Researcher: The target is a bacterial plasmid stabilization system protein: MKLNFMYEIRFSGAKAKKDFKNLLKKCNSNVKRRLEDRLKKSPYLSANYSDQLSKIEKKQAYFCYPLSGSNRILYIVIEEAKTVMIFFSGNDDAEQRFLKFHGKKKVNL

The starting design is a 74-residue minibinder: MIEERRKRELEHLLFIASFSADEIKEDNPKKAKEVLKEIKELKKEVKKGGYADLEPYIKRLEEMLQFLFDLVDS

This is the structural model for those sequences.
Amino acid sequence: MKLNFMYEIRFSGAKAKKDFKNLLKKCNSNVKRRLEDRLKKSPYLSANYSDQLSKIEKKQAYFCYPLSGSNRILYIVIEEAKTVMIFFSGNDDAEQRFLKFHGKKKVNL
Amino acid sequence: MIEERRKRELEHLLFIASFSADEIKEDNPKKAKEVLKEIKELKKEVKKGGYADLEPYIKRLEEMLQFLFDLVDS
């Protein structure tokens, strides 16, 4: 896998960035290191889901990295850009509301 | 076939760029509008070309995403 250098971590928006930083404040350094290693080196090893993010795409892949207290980080891997885009950080209740709100977003070709 | 895979990649990048542009509207409405306009133009060009040779369009979308990411990180 000669394209598998380290992935760059980016955010879908300012809220996603803020929520991620706030969630990390609750994590010890070992948790932060393991998370960073996963996202930068082996992002495909997290659990993946394919049908809740976009009804239009039907098979929009995203990944979930679980944290303590039912918290999780949701991200998309953009392989062509060698980028992990974090689009959600929060607990399972917040995730449910987020996916209901954003899962109907359209992509027109 | 490889063509279908590249079409899926194009559709994936269109979704991501549209999603990110919408996410920044409240903070950067002018920049979001610029990106959404560029996406609209790109869609027209792809359709006009009959979905042939998708690589230039994929590259343009990746550049738009980089712009959006840099804007968020600024």

Where do they meet?

Modeller: All structures and binding outcomes here are computed predictions, not measurements. Binder helices 1 and 3 lie against the target's strands and the loops and helices around them. Binder I16 and F69 rest on the hydrophobic target residues I78 and M85, and binder F19 meets target F87 and H102. Binder D70 and D73 form salt bridges with target R10, and D73 also pairs with target K17. Each trial starts from the baseline, the best design so far.

Researcher: Is the design a worse binder after Q66R?

Modeller: Yes, it is predicted to bind far worse. Q66, on helix 3, only grazes target R10, and the arginine variant has no reliable placement on the target. Repulsion between the arginines might contribute in this sequence, but that is only an inference. The starting design stays.

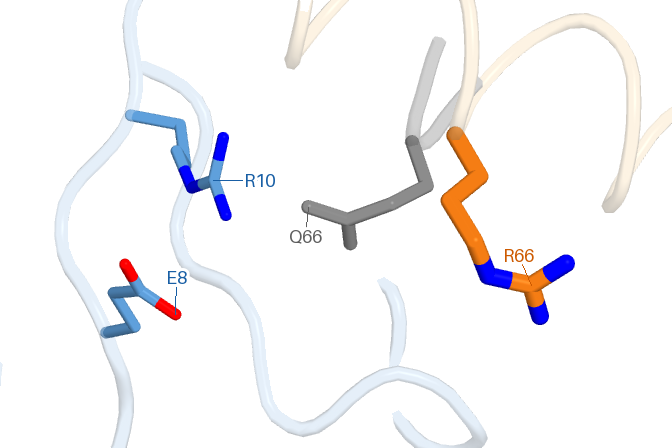
Q66R near target E8 and R10, with the old side chain gray, the new one orange and target residues blue. Throughout, dashed lines are the polar contacts of just the one model drawn; a bond that most other predictions lack is treated as absent in the text.

Researcher: What is the impact of H12Q on binding strength?

Modeller: Predicted strength increases. On helix 1, H12 hydrogen-bonds to target Q60, whereas Q12 bonds to the backbone of target V77. The flexible amide may be better suited to reaching that strand, whose backbone offers a relatively fixed partner. H12Q joins the baseline.

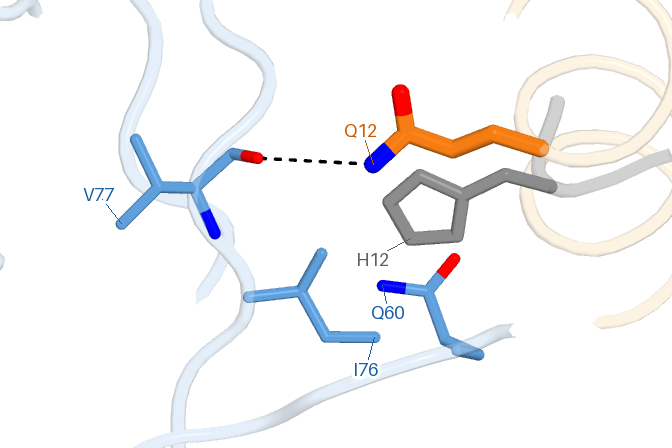
H12Q with target Q60, I76 and V77.

Researcher: Does the F15M variant bind more tightly or more loosely than the baseline?

Modeller: Far more loosely, by prediction. The F15 ring on helix 1 lies against target E57 and Q60, and with methionine no convincing complex emerges. A flexible chain probably cannot replace the ring's broad, rigid surface. F15 stays.

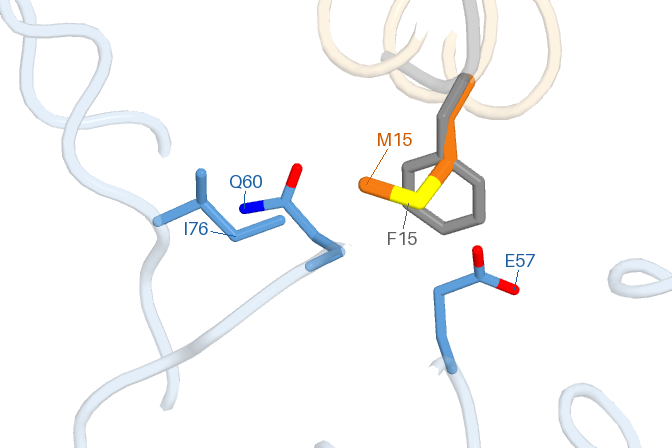
F15M laid onto the earlier design's pose, with target E57, Q60 and I76.

Researcher: If I introduce E11L, F15L and D73N, does binding go down?

Modeller: Yes, predicted binding drops sharply, and the binder's position becomes uncertain. The substitutions remove the F15 ring along with the charges that pair E11 with target K59 and D73 with target R10 and K17. Any of these losses could matter, and none of the substitutions is kept.

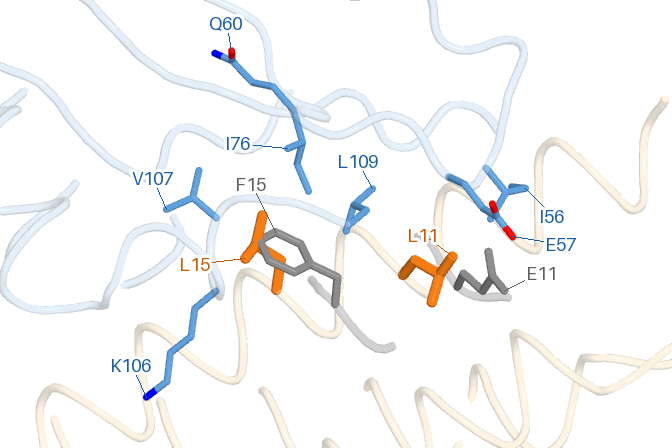
F15L and E11L with target residues including E57, Q60, V107 and L109.

Researcher: Is E9Q with L10W affinity-enhancing, affinity-reducing or neutral?

Modeller: Affinity-enhancing, as modelled. On helix 1, E9 puts a negative charge beside target E80, and Q9 keeps that contact without the charge. Neither leucine nor tryptophan at position 10 touches the target consistently. Relief of repulsion is the likelier explanation, though this trial cannot separate the substitutions. Both enter the baseline.

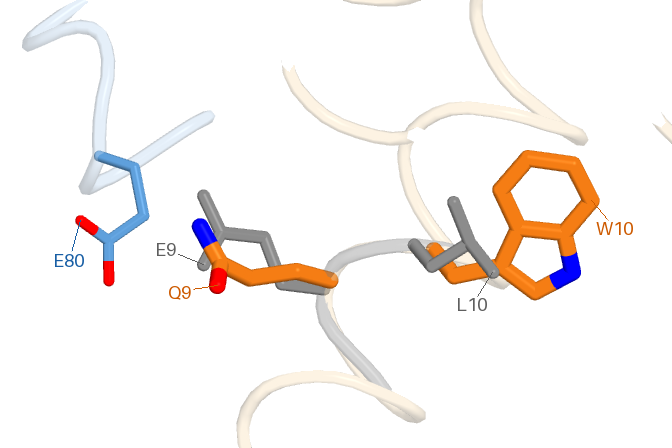
E9Q and L10W with target E80.

Researcher: Explain what R5K, I16A and K37R do to binding.

Modeller: They leave predicted binding about the same. On helix 1, position 5 loses its salt bridge to target E80, and A16 reaches only target M85, where I16 also reaches I76 and I78. Position 37, on helix 2, has no lasting contact either way. Binder F15 gains contact with target I76, perhaps compensating, while binder E62 comes against the like-charged target E80. The baseline stands.

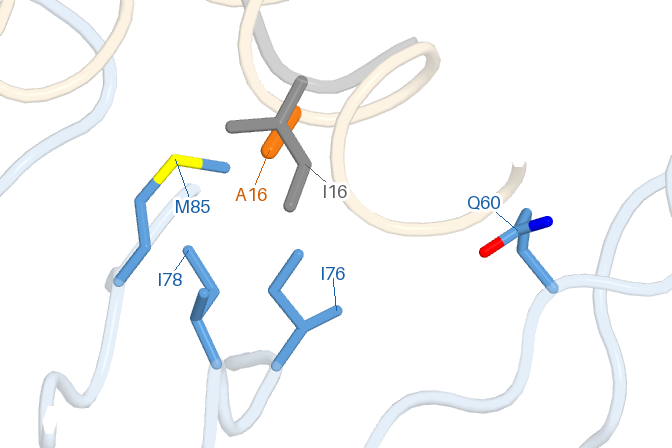
I16A with target Q60, I76, I78 and M85.

Researcher: Is the design a worse binder than the baseline after I16M?

Modeller: Yes, it is expected to bind far worse. Methionine touches the same target residues as isoleucine, I76, I78 and M85, and binder F15 gains contact with I76, so the contacts do not explain the drop. The longer side chain may fit awkwardly against the strands. I16M is dropped.

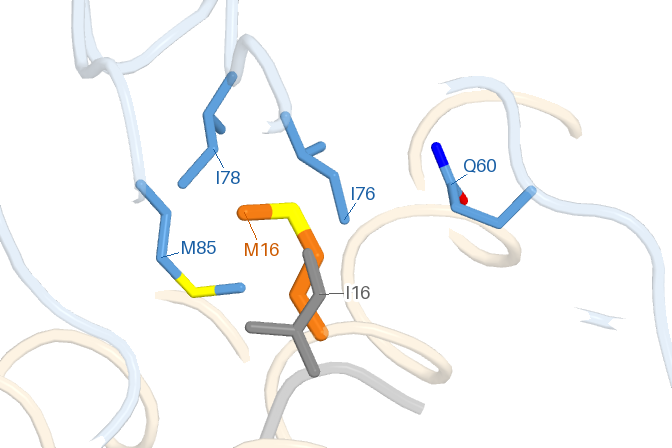
I16M with target Q60, I76, I78 and M85.

Researcher: How does I16V affect binding strength?

Modeller: Computed strength increases. Valine keeps the contacts with target I76, I78 and M85, while binder Q12 now reaches I78 and binder F15 reaches I76. A compact, branched side chain may let helix 1 settle in while still covering a patch that alanine only partly reaches. I16V joins the baseline.

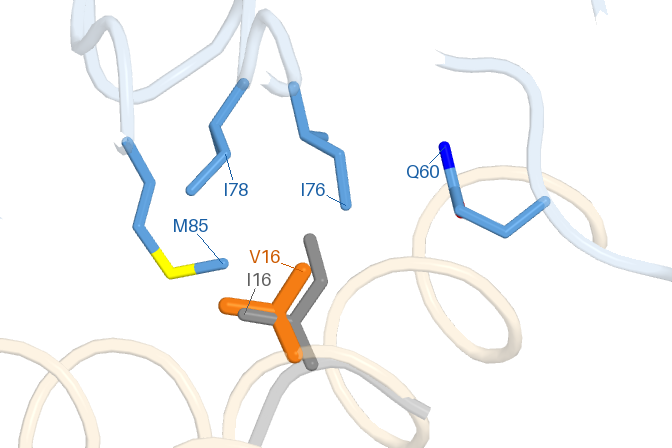
I16V with target Q60, I76, I78 and M85.

Researcher: With E11D and K30E, is binding tighter or looser?

Modeller: Neither, as the variant is predicted to bind about as well. In this baseline, E11 on helix 1 and K30 on helix 2 have no persistent target partner, and their replacements find none, which probably explains the tolerance. Neither is kept.

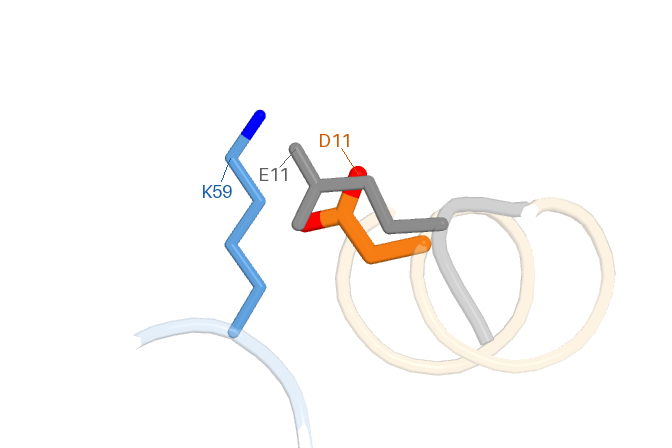
E11D with target K59.

Researcher: So if I introduce D27M and D73Q, does binding go down?

Modeller: Yes, modelled binding falls steeply, leaving no dependable bound arrangement. D27 on helix 1 only brushes target A14, whereas D73 on helix 3 forms salt bridges with target R10 and K17. Losing that charge is a plausible cause, as it is in the D73N trial, but neither trial isolates it. Both aspartates stay.

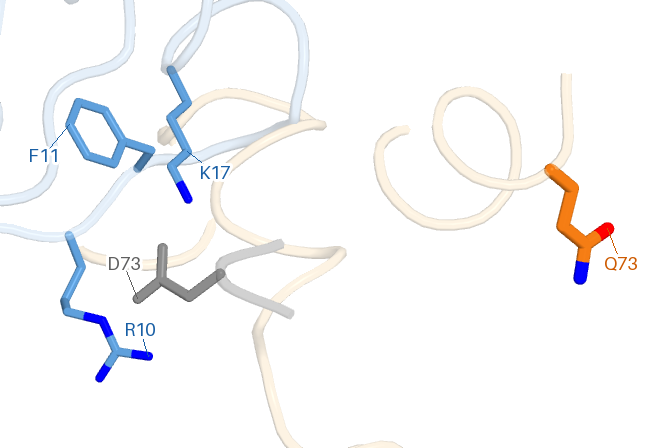
D73Q laid onto the earlier design's pose, with target R10, F11 and K17.

Researcher: How would you categorise the effect of I58K on affinity?

Modeller: Affinity-neutral, by prediction. I58, on helix 3, makes no regular contact with the target. Lysine adds a salt bridge to target E80, but binder Q12 loses its contact with target I78. These changes may cancel, or the bridge may barely repay the cost of drawing its charges away from water. I58 stays.

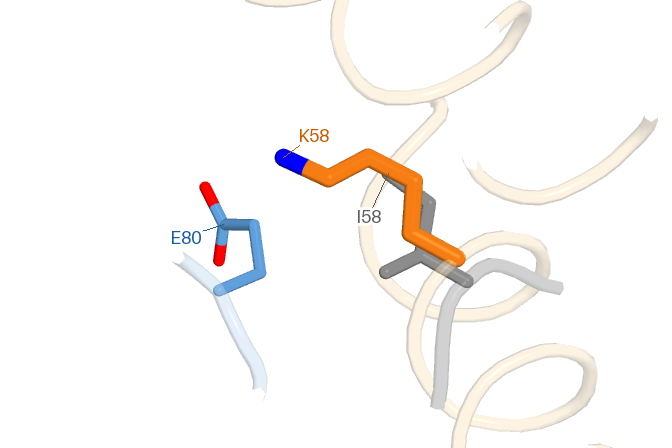
I58K with target E80.

Researcher: What does F19G do to binding?

Modeller: It severely impairs predicted binding. F19, on helix 1, nestles among target S12, F87, F98 and H102, and the glycine variant cannot be placed with confidence. Glycine leaves no side chain for this largely aromatic patch and may also loosen the helix. F19 stays.

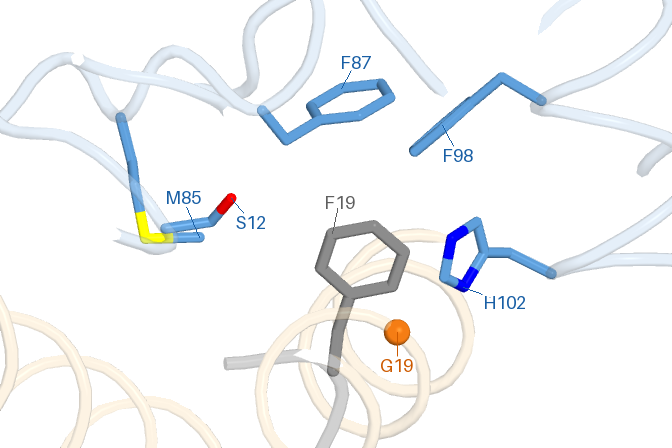
F19G with target S12, M85, F87, F98 and H102.

Researcher: Is the design a worse binder after Q9E, E11K and V16I?

Modeller: Yes, it is predicted to bind worse. E9 restores the negative charge beside target E80, and position 11 goes from no stable contact to skimming target L109. I16 keeps valine's partners, but binder Q12, F15 and S20 lose their packing against target I78, I76 and S12, respectively. This fits the earlier trials at positions 9 and 16 without singling out a cause. The baseline stands.

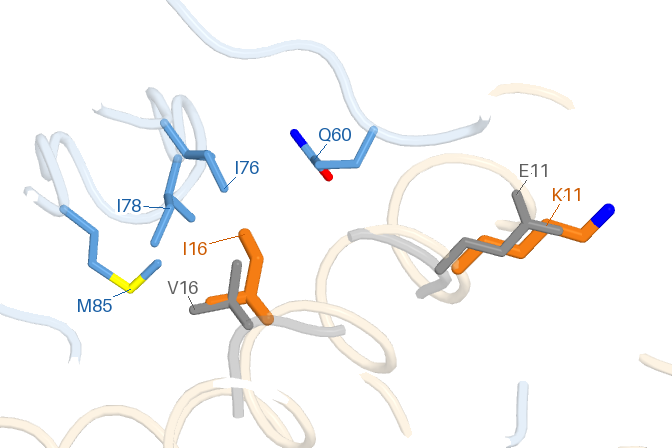
V16I and E11K with target Q60, I76, I78 and M85.

Researcher: Identify the impact of D22K on binding strength.

Modeller: Predicted strength is essentially unaffected. Neither residue at this helix 1 position holds a target contact in this comparison, so reversing the charge seems to matter little. D22 stays.

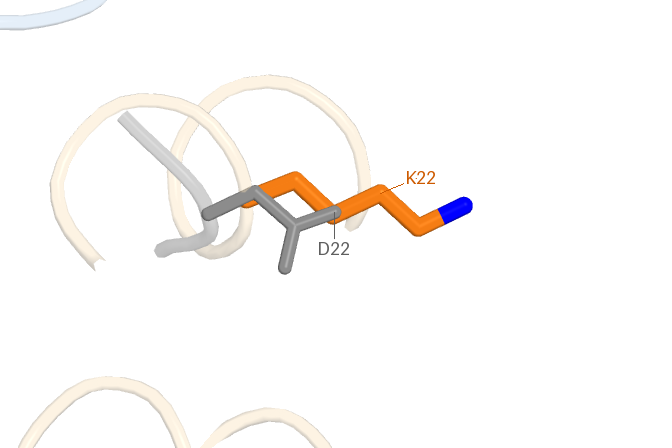
D22K, with no target residue close enough to be drawn.

Researcher: Does a variant with M1S, E62L and Q66R bind more tightly or more loosely?

Modeller: More tightly than the baseline, as modelled. On helix 3, E62 sits at the fringe of target E80, and uncharged leucine settles against that residue. Where Q66 grazes target R10, R66 forms a salt bridge with target E8, despite lying near R10's positive charge. Binder L65 gains contact with target I78 as binder Q12 loses it. Position 1, in the terminal loop, has no consistent partner before or after.

Q66R alone fares far worse in the starting design, so its effect probably depends on the surrounding sequence. Removing the acid near target E80 might help helix 3 seat itself, but no substitution can take sole credit. All three enter the baseline.

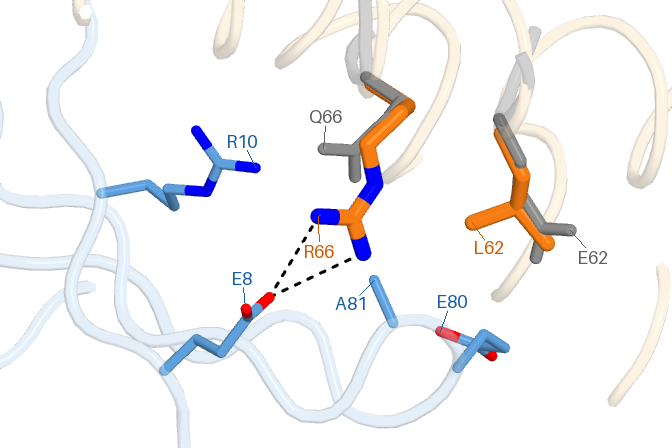
E62L and Q66R with target E8, R10, E80 and A81.

Researcher: If I introduce K43R, does binding go down?

Modeller: No, predicted binding holds steady. K43, on helix 2, lightly touches target L109, and arginine adds only a glancing contact with target E57, probably too slight to help. Binder F69 also loses its backbone hydrogen bond to target R10. K43 stays.

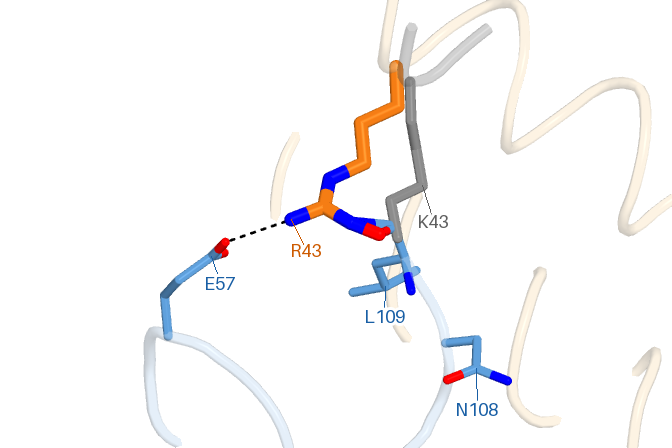
K43R with target E57, N108 and L109.

Researcher: Which design is best overall?

Modeller: The one carrying M1S, E9Q, L10W, H12Q, I16V, E62L and Q66R. It is predicted to bind far better than the start, with a confidently modelled interface.

Its sequence is: SIEERRKRQWEQLLFVASFSADEIKEDNPKKAKEVLKEIKELKKEVKKGGYADLEPYIKRLLEMLRFLFDLVDS

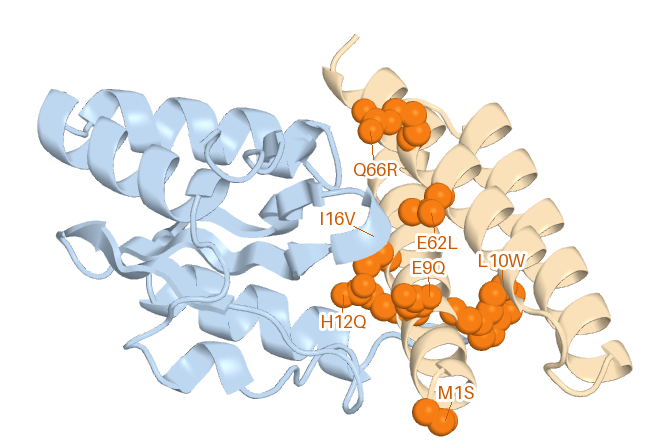
The final complex, with the target pale blue, the binder pale orange and side chains that differ from the start as orange spheres.

Researcher: What does this target want from a binder?

Modeller: The predictions favor a hydrophobic core on helix 1: a compact, branched V16 on target I76, I78 and M85, flanked by aromatic rings, with F15 against target E57, Q60 and I76 and F19 against target F87 and H102. Binder F69 covers target I78 and M85 from helix 3, though no trial varies it.

Around that core, they favor Q12 bonding to the backbone of target V77, and acidic D70 and D73 facing the basic patch of target R10 and K17. The favored design also sets uncharged Q9 and L62 beside target E80 and pairs R66 with target E8, although support for these comes only from combined substitutions.

They argue against giving up the ring at binder position 15 or 19, putting methionine at 16, or assuming R66 helps by itself. More tentatively, they argue against neutralizing binder D73 or placing acids beside target E80.